Biochemist: The target is a DUF4082 domain-containing protein from Cytophagales, possibly just one domain of it: MKNLWACGLLLTSLMSCTKNEAVKPAENPITTLLSEQAPALTLVQFRSTGFREMGVVFSSAVAGKLTQVGSKLPDAGIYVVTIWDFDSGQVLQQKTVEQEVPDKLTIVDTDVIPLTISKKYVISINNKSGLRSQGSFTQAFKKSGGNILPDTKGSITLHGSRYGSGSKTAFPTTALSQFSLLEGVPEFTFIPD

The starting design is a 63-residue minibinder: MYKLTSITVAKNADEEDSVLRLVISNIENNPDEYVGEDEYTAFIEIDGKITEYDMTLDFEEEE

Predicted complex (target, then binder):
């Protein structure tokens, strides 16, 4: 009882510091945005004869690690998901995601990418999927027609959507001119330090 | 370089469908994303029911 109470106070103080230093909850900002805003959003699925690179610019308010990437395209397929340095256009990570179920999030592990506080990155997905003659993709709109981006979920700010034309992975060079749209909806997992 | 000249919906869609209008507005505002896609299908879910809108996008070479 006597040592238990003193250990309880030390444990509470250590647990407070340890919980701040312990493994923090993983964050999936795209899934969080879509689930938290679901009543106000409409998701539209598309198929077309062309292919595109689709992505979003993001930054973190805290240091941490990107550990997974994911795909949730309307068609099942094998898709390339890429993490880019926003300023340089350099590839930081590129993974092939085998999405076996249509319109179901499939996540794969990456090599760990340390994220620098406030630095901008891009995650993008190319919707070419092997032998399919059409590319599928999703767009999220607010039902009101208002802006969906920029938005902050947990540690991550999603700044704006980007795209590029073509079936080969390339930095999505064009910013969407409106913030009313989230396109392609590639996902990532972030773990704060 | 290509310029979007028309968007034709193959079926008489309800022109008052607010989601379809947002889709069309995005294409009109970002036409470069859609160059080379002369066949385009949107699947819009309303209250658990999916409506298919087949569209044709016409572009003309400008330069």
């Amino acid at each position: 009882m006597k040592n238990l109470w003193a250990c309880g106070l030390l444990l509470t103080s250590l647990m407070s510091c340890t919980k701040n230093e312990a493994v923090k909850p993983a964050e999936n900002p795209i899934t969080t945005l879509l689930s938290e805003q679901a009543p106000a959003l409409t998701l539209v699925q598309f198929r077309s004869t062309g292919f595109r690179e689709m992505g979003v610019v993001f930054s973190s308010a805290v240091a941490g690690k990107l550990t997974q990437v994911g795909s949730k395209l309307p068609d099942a397929g094998i898709y390339v998901v890429t993490i880019w340095d926003f300023d340089s256009g350099q590839v930081l990570q590129q993974k092939t995601v085998e999405q076996e179920v249509p319109d179901k999030l499939t996540i794969v592990d990456t090599d760990v990418i340390p994220l620098t506080i406030s630095k901008k990155y891009v995650i993008s997905i190319n919707n070419k999927s092997g032998l399919r003659s059409q590319g599928s993709f999703t767009q999220a709109f607010k039902k009101s027609g208002g802006n969906i981006l920029p938005d902050t979920k947990g540690s991550i700010t999603l700044h704006g959507s980007r795209y590029g034309s073509g079936s080969k992975t390339a930095f999505p060079t064009t910013a969407l001119s409106q913030f009313s749209l989230l396109e392609g909806v590639p996902e990532f997992t972030f773990i704060p330090d | 370089m290509y310029k979007l000249t028309s968007i034709t919906v193959a079926k008489n869609a309800d022109e008052e469908d607010s989601v379809l209008r947002l889709v069309i507005s995005n294409i009109e505002n970002n036409p470069d994303e859609y160059v080379g896609e002369d066949e385009y299908t949107a699947f819009i879910e309303i209250d658990g029911k999916i409506t298919e809108y087949d569209m044709t996008l016409d572009f003309e070479e400008e330069e």

Where does it sit?

Structural biologist: Binder strand 2 pairs with the target strand running from T42 to S48, through backbone hydrogen bonds from binder T41 and F43 to target R47 and Q45. Binder helix 1 lies over target V44, F46 and F141, while helix 2 and its flanking loops meet target R52, Q139, Y163 and L176. All structures and binding effects here are computed from modelled interfaces, not measured.

Biochemist: With that as the parent sequence, what do V23I and N30A do together?

Structural biologist: The variant is predicted to bind far worse, and has no reliable pose. In the parent, V23 on helix 1 rests against target V44, F46 and F141, while loop residue N30 touches target L176 and hydrogen-bonds to S177. Isoleucine adds bulk and alanine removes a polar amide, so either could be responsible.

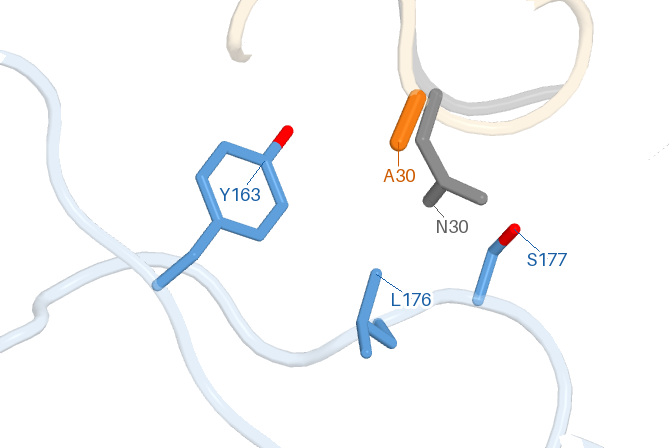
N30A overlaid on the parent's pose near target Y163, L176 and S177, with the old side chain gray, the new one orange and target residues blue. In every panel, a dashed line is a polar contact in that particular model; the discussion ignores those that don't recur across predictions.

Biochemist: What about L22Y with Y34D?

Structural biologist: Predicted affinity falls sharply. Binder L22, on helix 1, normally contacts target F141 and G145, and Y34, on helix 2, hydrogen-bonds to target Q139. One position gains a ring while the other trades its ring for a short acid. No convincing complex emerges, and their effects can't be separated.

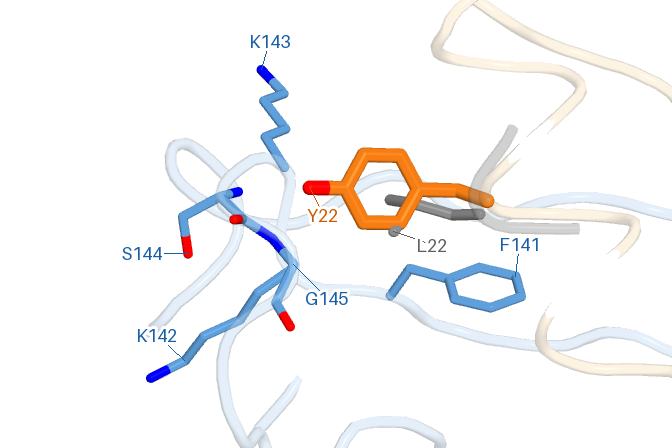
L22Y overlaid on the parent's pose, beside target F141 through G145.

Biochemist: And L22Q alone?

Structural biologist: It underperforms in silico. Glutamine finds a hydrogen bond to the backbone of target K142, but gives up leucine's packing against F141 and G145. I infer that covering the F141 ring with hydrocarbon is worth more than that polar contact.

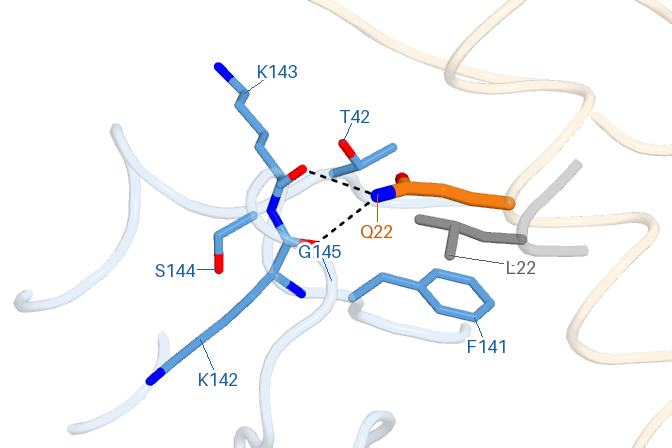
L22Q with target T42 and F141 through G145.

Biochemist: Further along helix 1, how does N29T fare?

Structural biologist: It is predicted to be very harmful. Binder N29 lies against target Q178 and hydrogen-bonds to it, whereas the variant can't be placed with confidence. Threonine may not reach that partner, and its branch next to the backbone is generally unfavorable in helices.

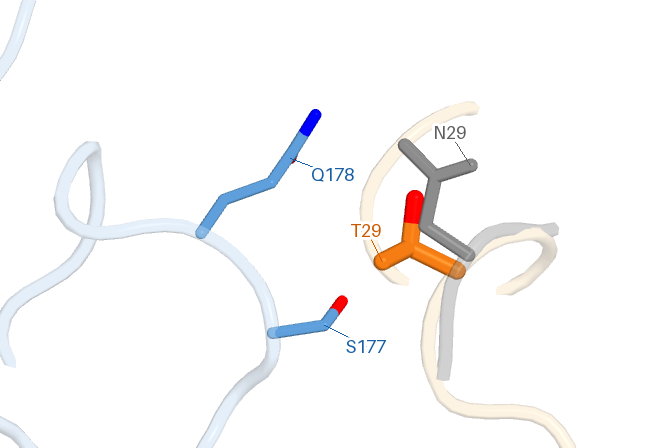
N29T superimposed on the parent's pose, near target S177 and Q178.

Biochemist: What happens with N30Q and F43M?

Structural biologist: Predicted binding is far worse, with no dependable pose. Glutamine lengthens the loop side chain that meets target L176 and S177. Methionine replaces the strand 2 ring lying across target Q45 and R47. Both preserve the general chemistry, so shape may matter, but I can't say at which position.

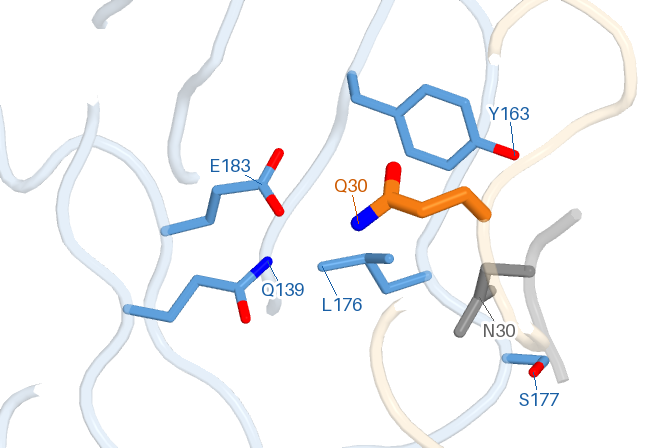
N30Q overlaid on the parent's pose, with target Q139, Y163, L176, S177 and E183.

Biochemist: And Y34Q with A42L?

Structural biologist: That pair underperforms badly in silico, leaving the binding mode uncertain. Glutamine can hydrogen-bond, but may not reach target Q139 as tyrosine does. Binder A42 sits on strand 2 directly against target F46, where leucine might be too large. Neither explanation is isolated here.

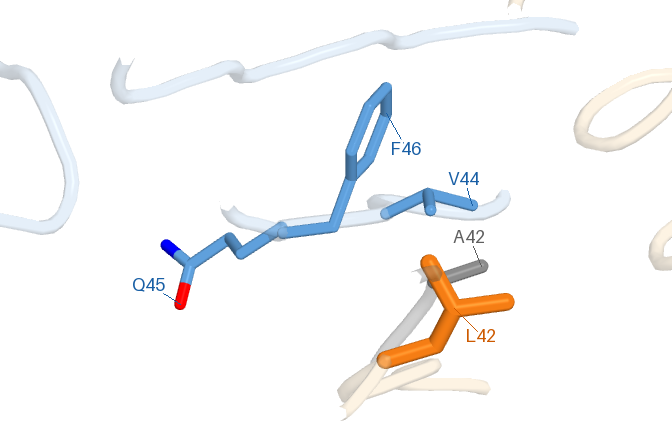
A42L beside target V44, Q45 and F46.

Biochemist: How about E37D with I44W?

Structural biologist: Predicted affinity rises, and this variant becomes the parent sequence. In the loop before strand 2, E37 hydrogen-bonds to target S48, touches G50 and forms a salt bridge with R52. The shorter D37 lacks that bridge in this model, but hydrogen-bonds to S48, T49 and the G50 backbone, suggesting a closer fit to the target's loop. On strand 2, W44 meets target V44 as isoleucine does, with a larger nonpolar surface to offer.

Elsewhere, binder N26 gains a hydrogen bond to target Q139 and binder F43 reaches target F46. Binder V23 loses target F141, and binder N30 loses its bond to the target S177 backbone. The credit belongs to the two mutations as a pair.

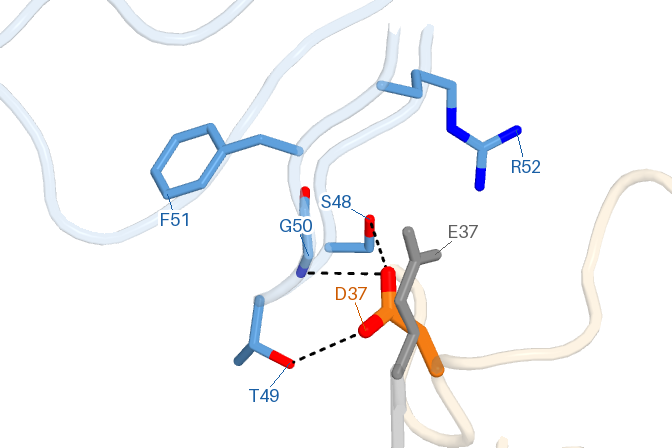
E37D with the target segment from S48 to R52.

Biochemist: On that parent, what does N30E do?

Structural biologist: It is predicted to bind much worse, with no settled pose. N30 now only grazes target S180 and L181, so lost contacts hardly explain it. Perhaps the binder loop needs asparagine's shape, or the added negative charge sits poorly near target E183.

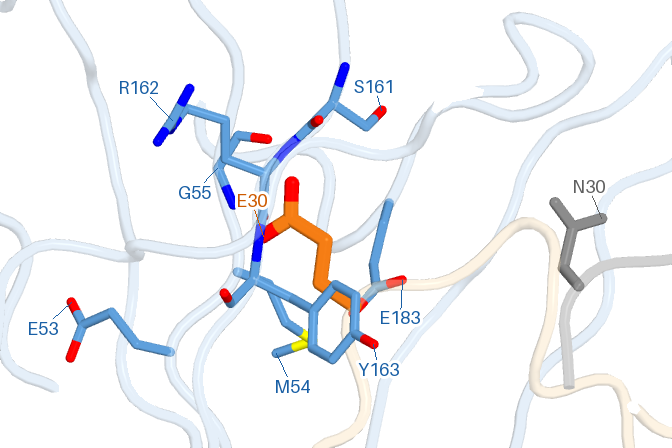
N30E overlaid on the parent's pose, among target residues including E53, R162, Y163 and E183.

Biochemist: And G36K?

Structural biologist: Predicted affinity drops steeply, and the complex becomes uncertain. Binder G36 has no consistent contact with the target, so the cause may be indirect. Glycine permits backbone angles that lysine resists, and the loop carrying D37 may need them.

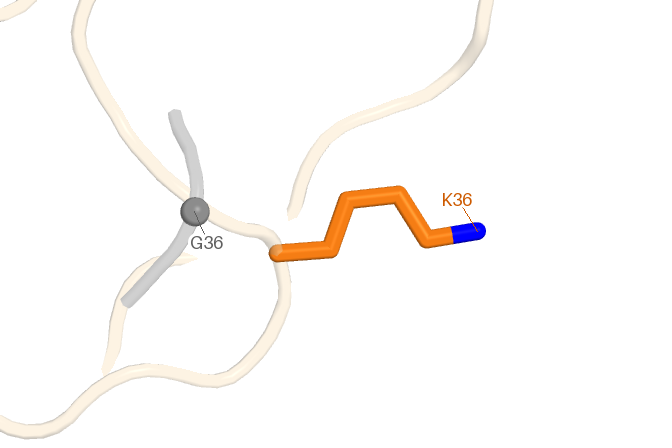
G36K overlaid on the parent's pose, with no target residue close enough to draw.

Biochemist: What does Y34R do?

Structural biologist: The mutation is predicted to be severely harmful. In this parent, Y34 leans on target F46 and hydrogen-bonds to Q139; with arginine there is no trustworthy pose. Arginine has length and hydrogen-bond donors, so the trouble may be the missing aromatic ring, or a positive charge near target R52.

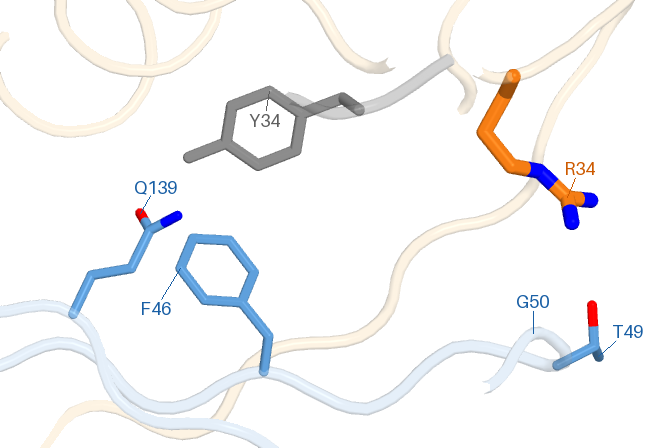
Y34R superimposed on the parent's pose, with target F46, T49, G50 and Q139.

Biochemist: On strand 2, what about T41G with F43L?

Structural biologist: The variant does far worse in silico and can't be placed reliably. These positions pair through their backbones with target R47 and Q45, and the F43 side chain contacts target Q45, F46, R47 and P74. Glycine could loosen the strand, and leucine offers less flat surface, but their shares are unknown.

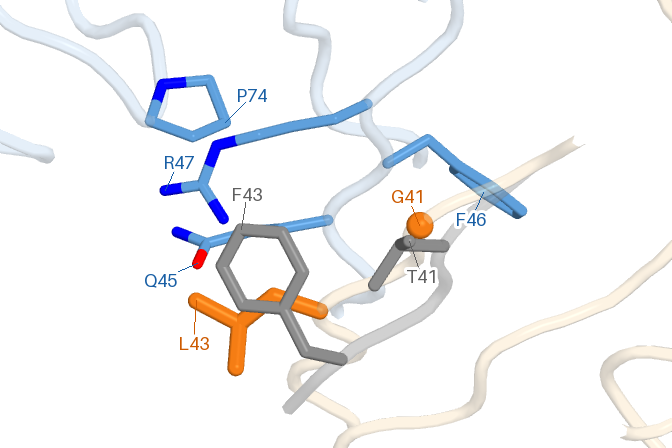
F43L and T41G overlaid on the parent's pose, with target Q45, F46, R47 and P74.

Biochemist: And D32E with F43S?

Structural biologist: Together they are predicted to be harmless, but bring no gain, so the parent stays. S43 keeps the backbone bond to target Q45 while shedding the ring's packing. On helix 2, D32 only brushes target Y163, whereas E32 makes a backbone hydrogen bond with it and rests on L176. Binder N30 also gains contact with target S177, and binder Y40 loses target F137. Either the F43 ring is dispensable or the new contacts compensate.

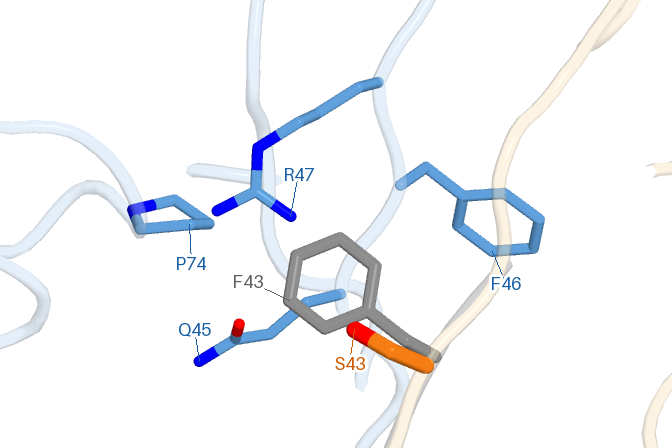
F43S beside target Q45, F46, R47 and P74.

Biochemist: What about A42V?

Structural biologist: Predicted affinity is about the same, and the mutation isn't kept. Valine retains alanine's contact with target F46 and also reaches V44. There seems to be room for a slightly larger side chain, without an evident reward.

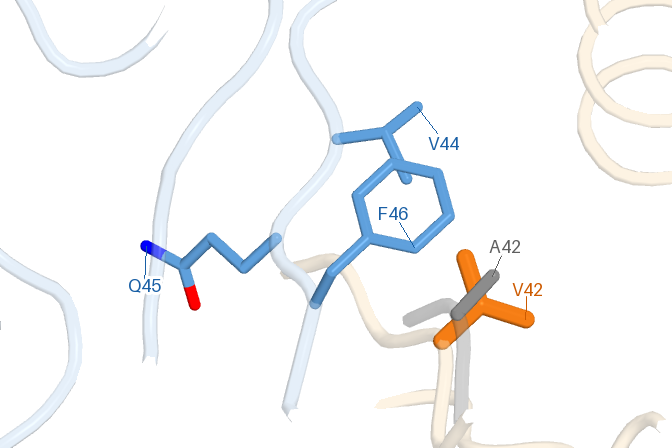
A42V with target V44, Q45 and F46.

Biochemist: How does Y34R fare alongside D37E?

Structural biologist: It is predicted to bind far worse, with no credible pose. The variant replaces both the tyrosine meeting target F46 and Q139 and the aspartate bonded to target S48, T49 and G50. Y34R alone already gives a large loss, so this shows only that restoring glutamate doesn't rescue it.

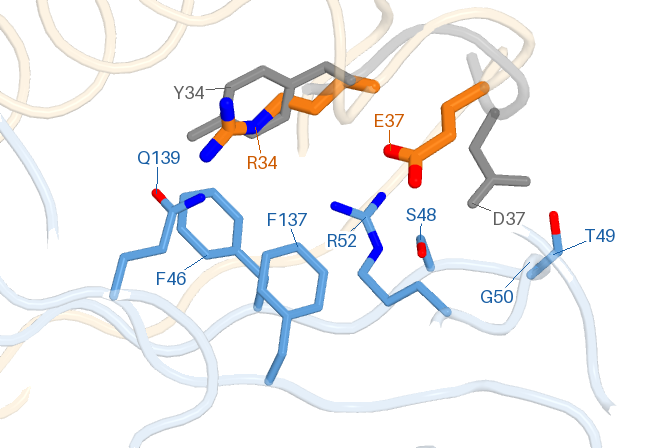
D37E and Y34R overlaid on the parent's pose, with target residues including F46, S48, R52 and Q139.

Biochemist: Back on helix 1, what does V23A do?

Structural biologist: Predicted affinity falls a long way, and no clear binding mode remains. Binder V23 covers target V44 and F46. Alanine lacks valine's branching methyl groups, probably leaving a gap where the helix meets this hydrophobic patch.

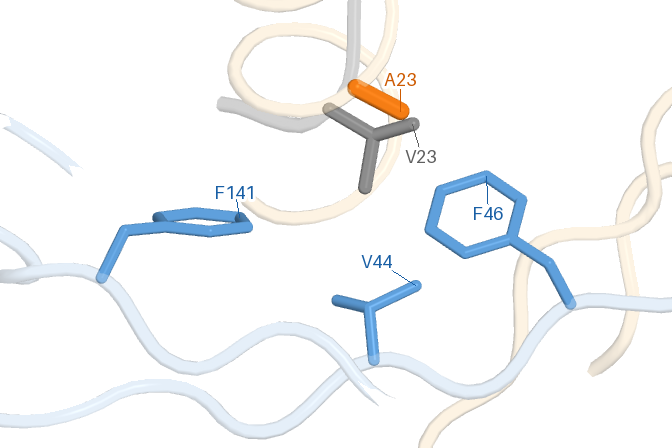
V23A superimposed on the parent's pose, with target V44, F46 and F141.

Biochemist: And D32G with T41S?

Structural biologist: The pair is predicted to be very harmful, with no reliable complex. Contacts say little here: D32 scarcely meets target Y163, and T41 bonds to target R47 through backbone atoms that serine shares. Glycine may destabilize helix 2, or serine may support the strand less well than branched threonine.

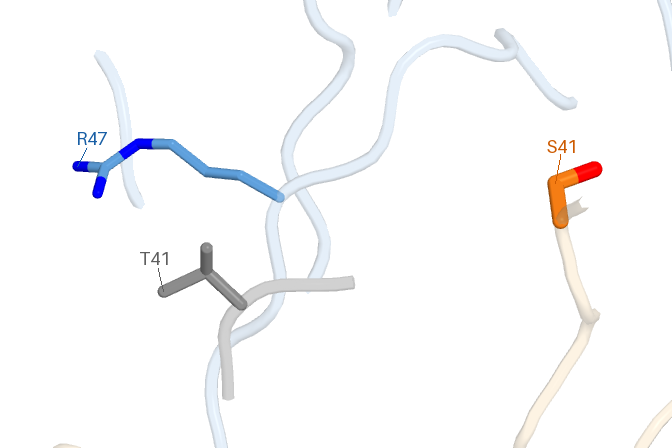
T41S overlaid on the parent's pose, beside target R47.

Biochemist: What happens with Y40V?

Structural biologist: It outperforms the parent in silico and is carried forward. On strand 2, Y40 contacts target S48 and F137 and hydrogen-bonds to R52; V40 instead nestles against F46 and S48. Binder N26, N29 and E33 gain packing against target L181, Q178 and R52, respectively, while binder L22 loses target K143 and D37 loses a hydrogen bond to target T49. A compact, strand-favoring side chain may let the surrounding interface settle better.

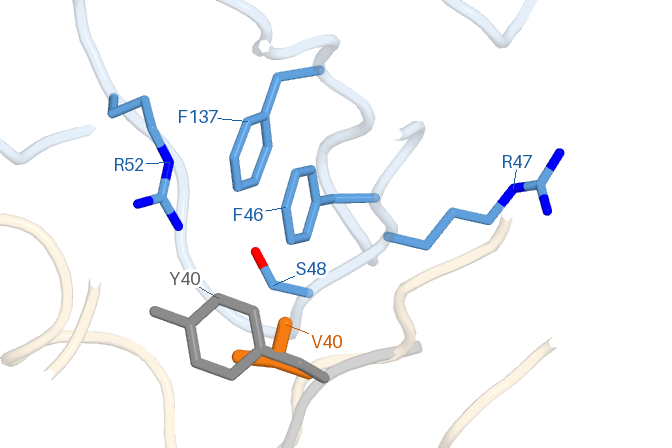
Y40V with target F46, R47, S48, R52 and F137.

Biochemist: And L22R with Y34W?

Structural biologist: Predicted binding is essentially unchanged, so the parent stays. R22 keeps leucine's contact with target F141, plausibly through its hydrocarbon stem, and hydrogen-bonds to the K142 backbone. Glutamine makes that bond too but loses F141, which hints that the packing matters more. W34 exchanges tyrosine's bond to target Q139 for packing against F46, R52 and F137, and binder N29 loses target Q178. Another aromatic appears acceptable at 34, though the mutations could offset each other.

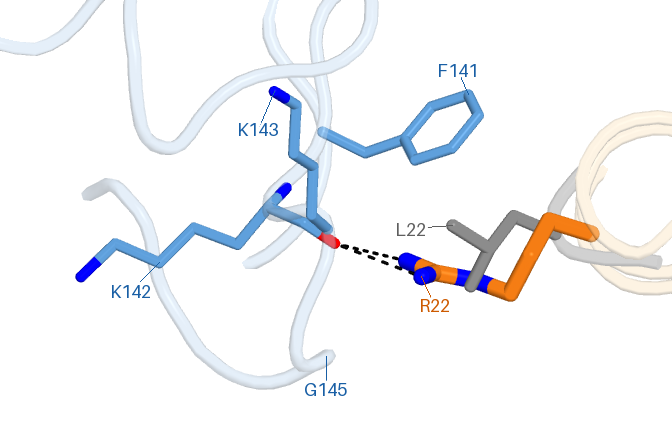
L22R with target F141, K142, K143 and G145.

Biochemist: Which design comes out best overall?

Structural biologist: The one carrying E37D, Y40V and I44W, which is predicted to bind far better than the start: MYKLTSITVAKNADEEDSVLRLVISNIENNPDEYVGDDEVTAFWEIDGKITEYDMTLDFEEEE

Its interface is modelled with confidence. Binder D37 bonds to target S48 and the T49 and G50 backbone, and here also forms the salt bridge with R52. Binder D38 and E39 make backbone hydrogen bonds to target T49, extending the pairing along strand 2.

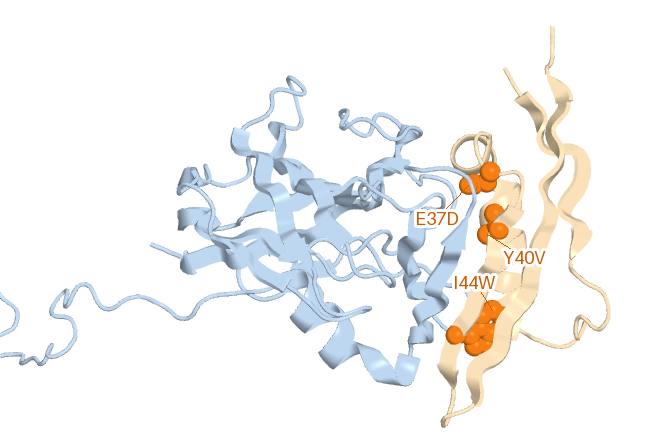
The final complex, with the target pale blue, the binder pale orange and the side chains of E37D, Y40V and I44W as orange spheres.

Biochemist: So what does this target want from a binder?

Structural biologist: The predictions favor a strand paired with target Q45, R47 and T49, beside nonpolar cover for target V44, F46 and F141. On the binder, that means valine at 23 and 40, alanine or valine at 42, and a side chain at 22 that stays against F141. They favor an aromatic at 34, asparagine at 29 and 30, and D37 together with W44, while E33 pairs with target R52. At binder 43, the backbone bond may matter more than the ring.

They argue against shrinking V23, putting glutamine at 22, threonine at 29, glutamate at 30 or arginine at 34, and replacing G36 with lysine. Keeping T41 also looks prudent, although that evidence comes only from paired mutations.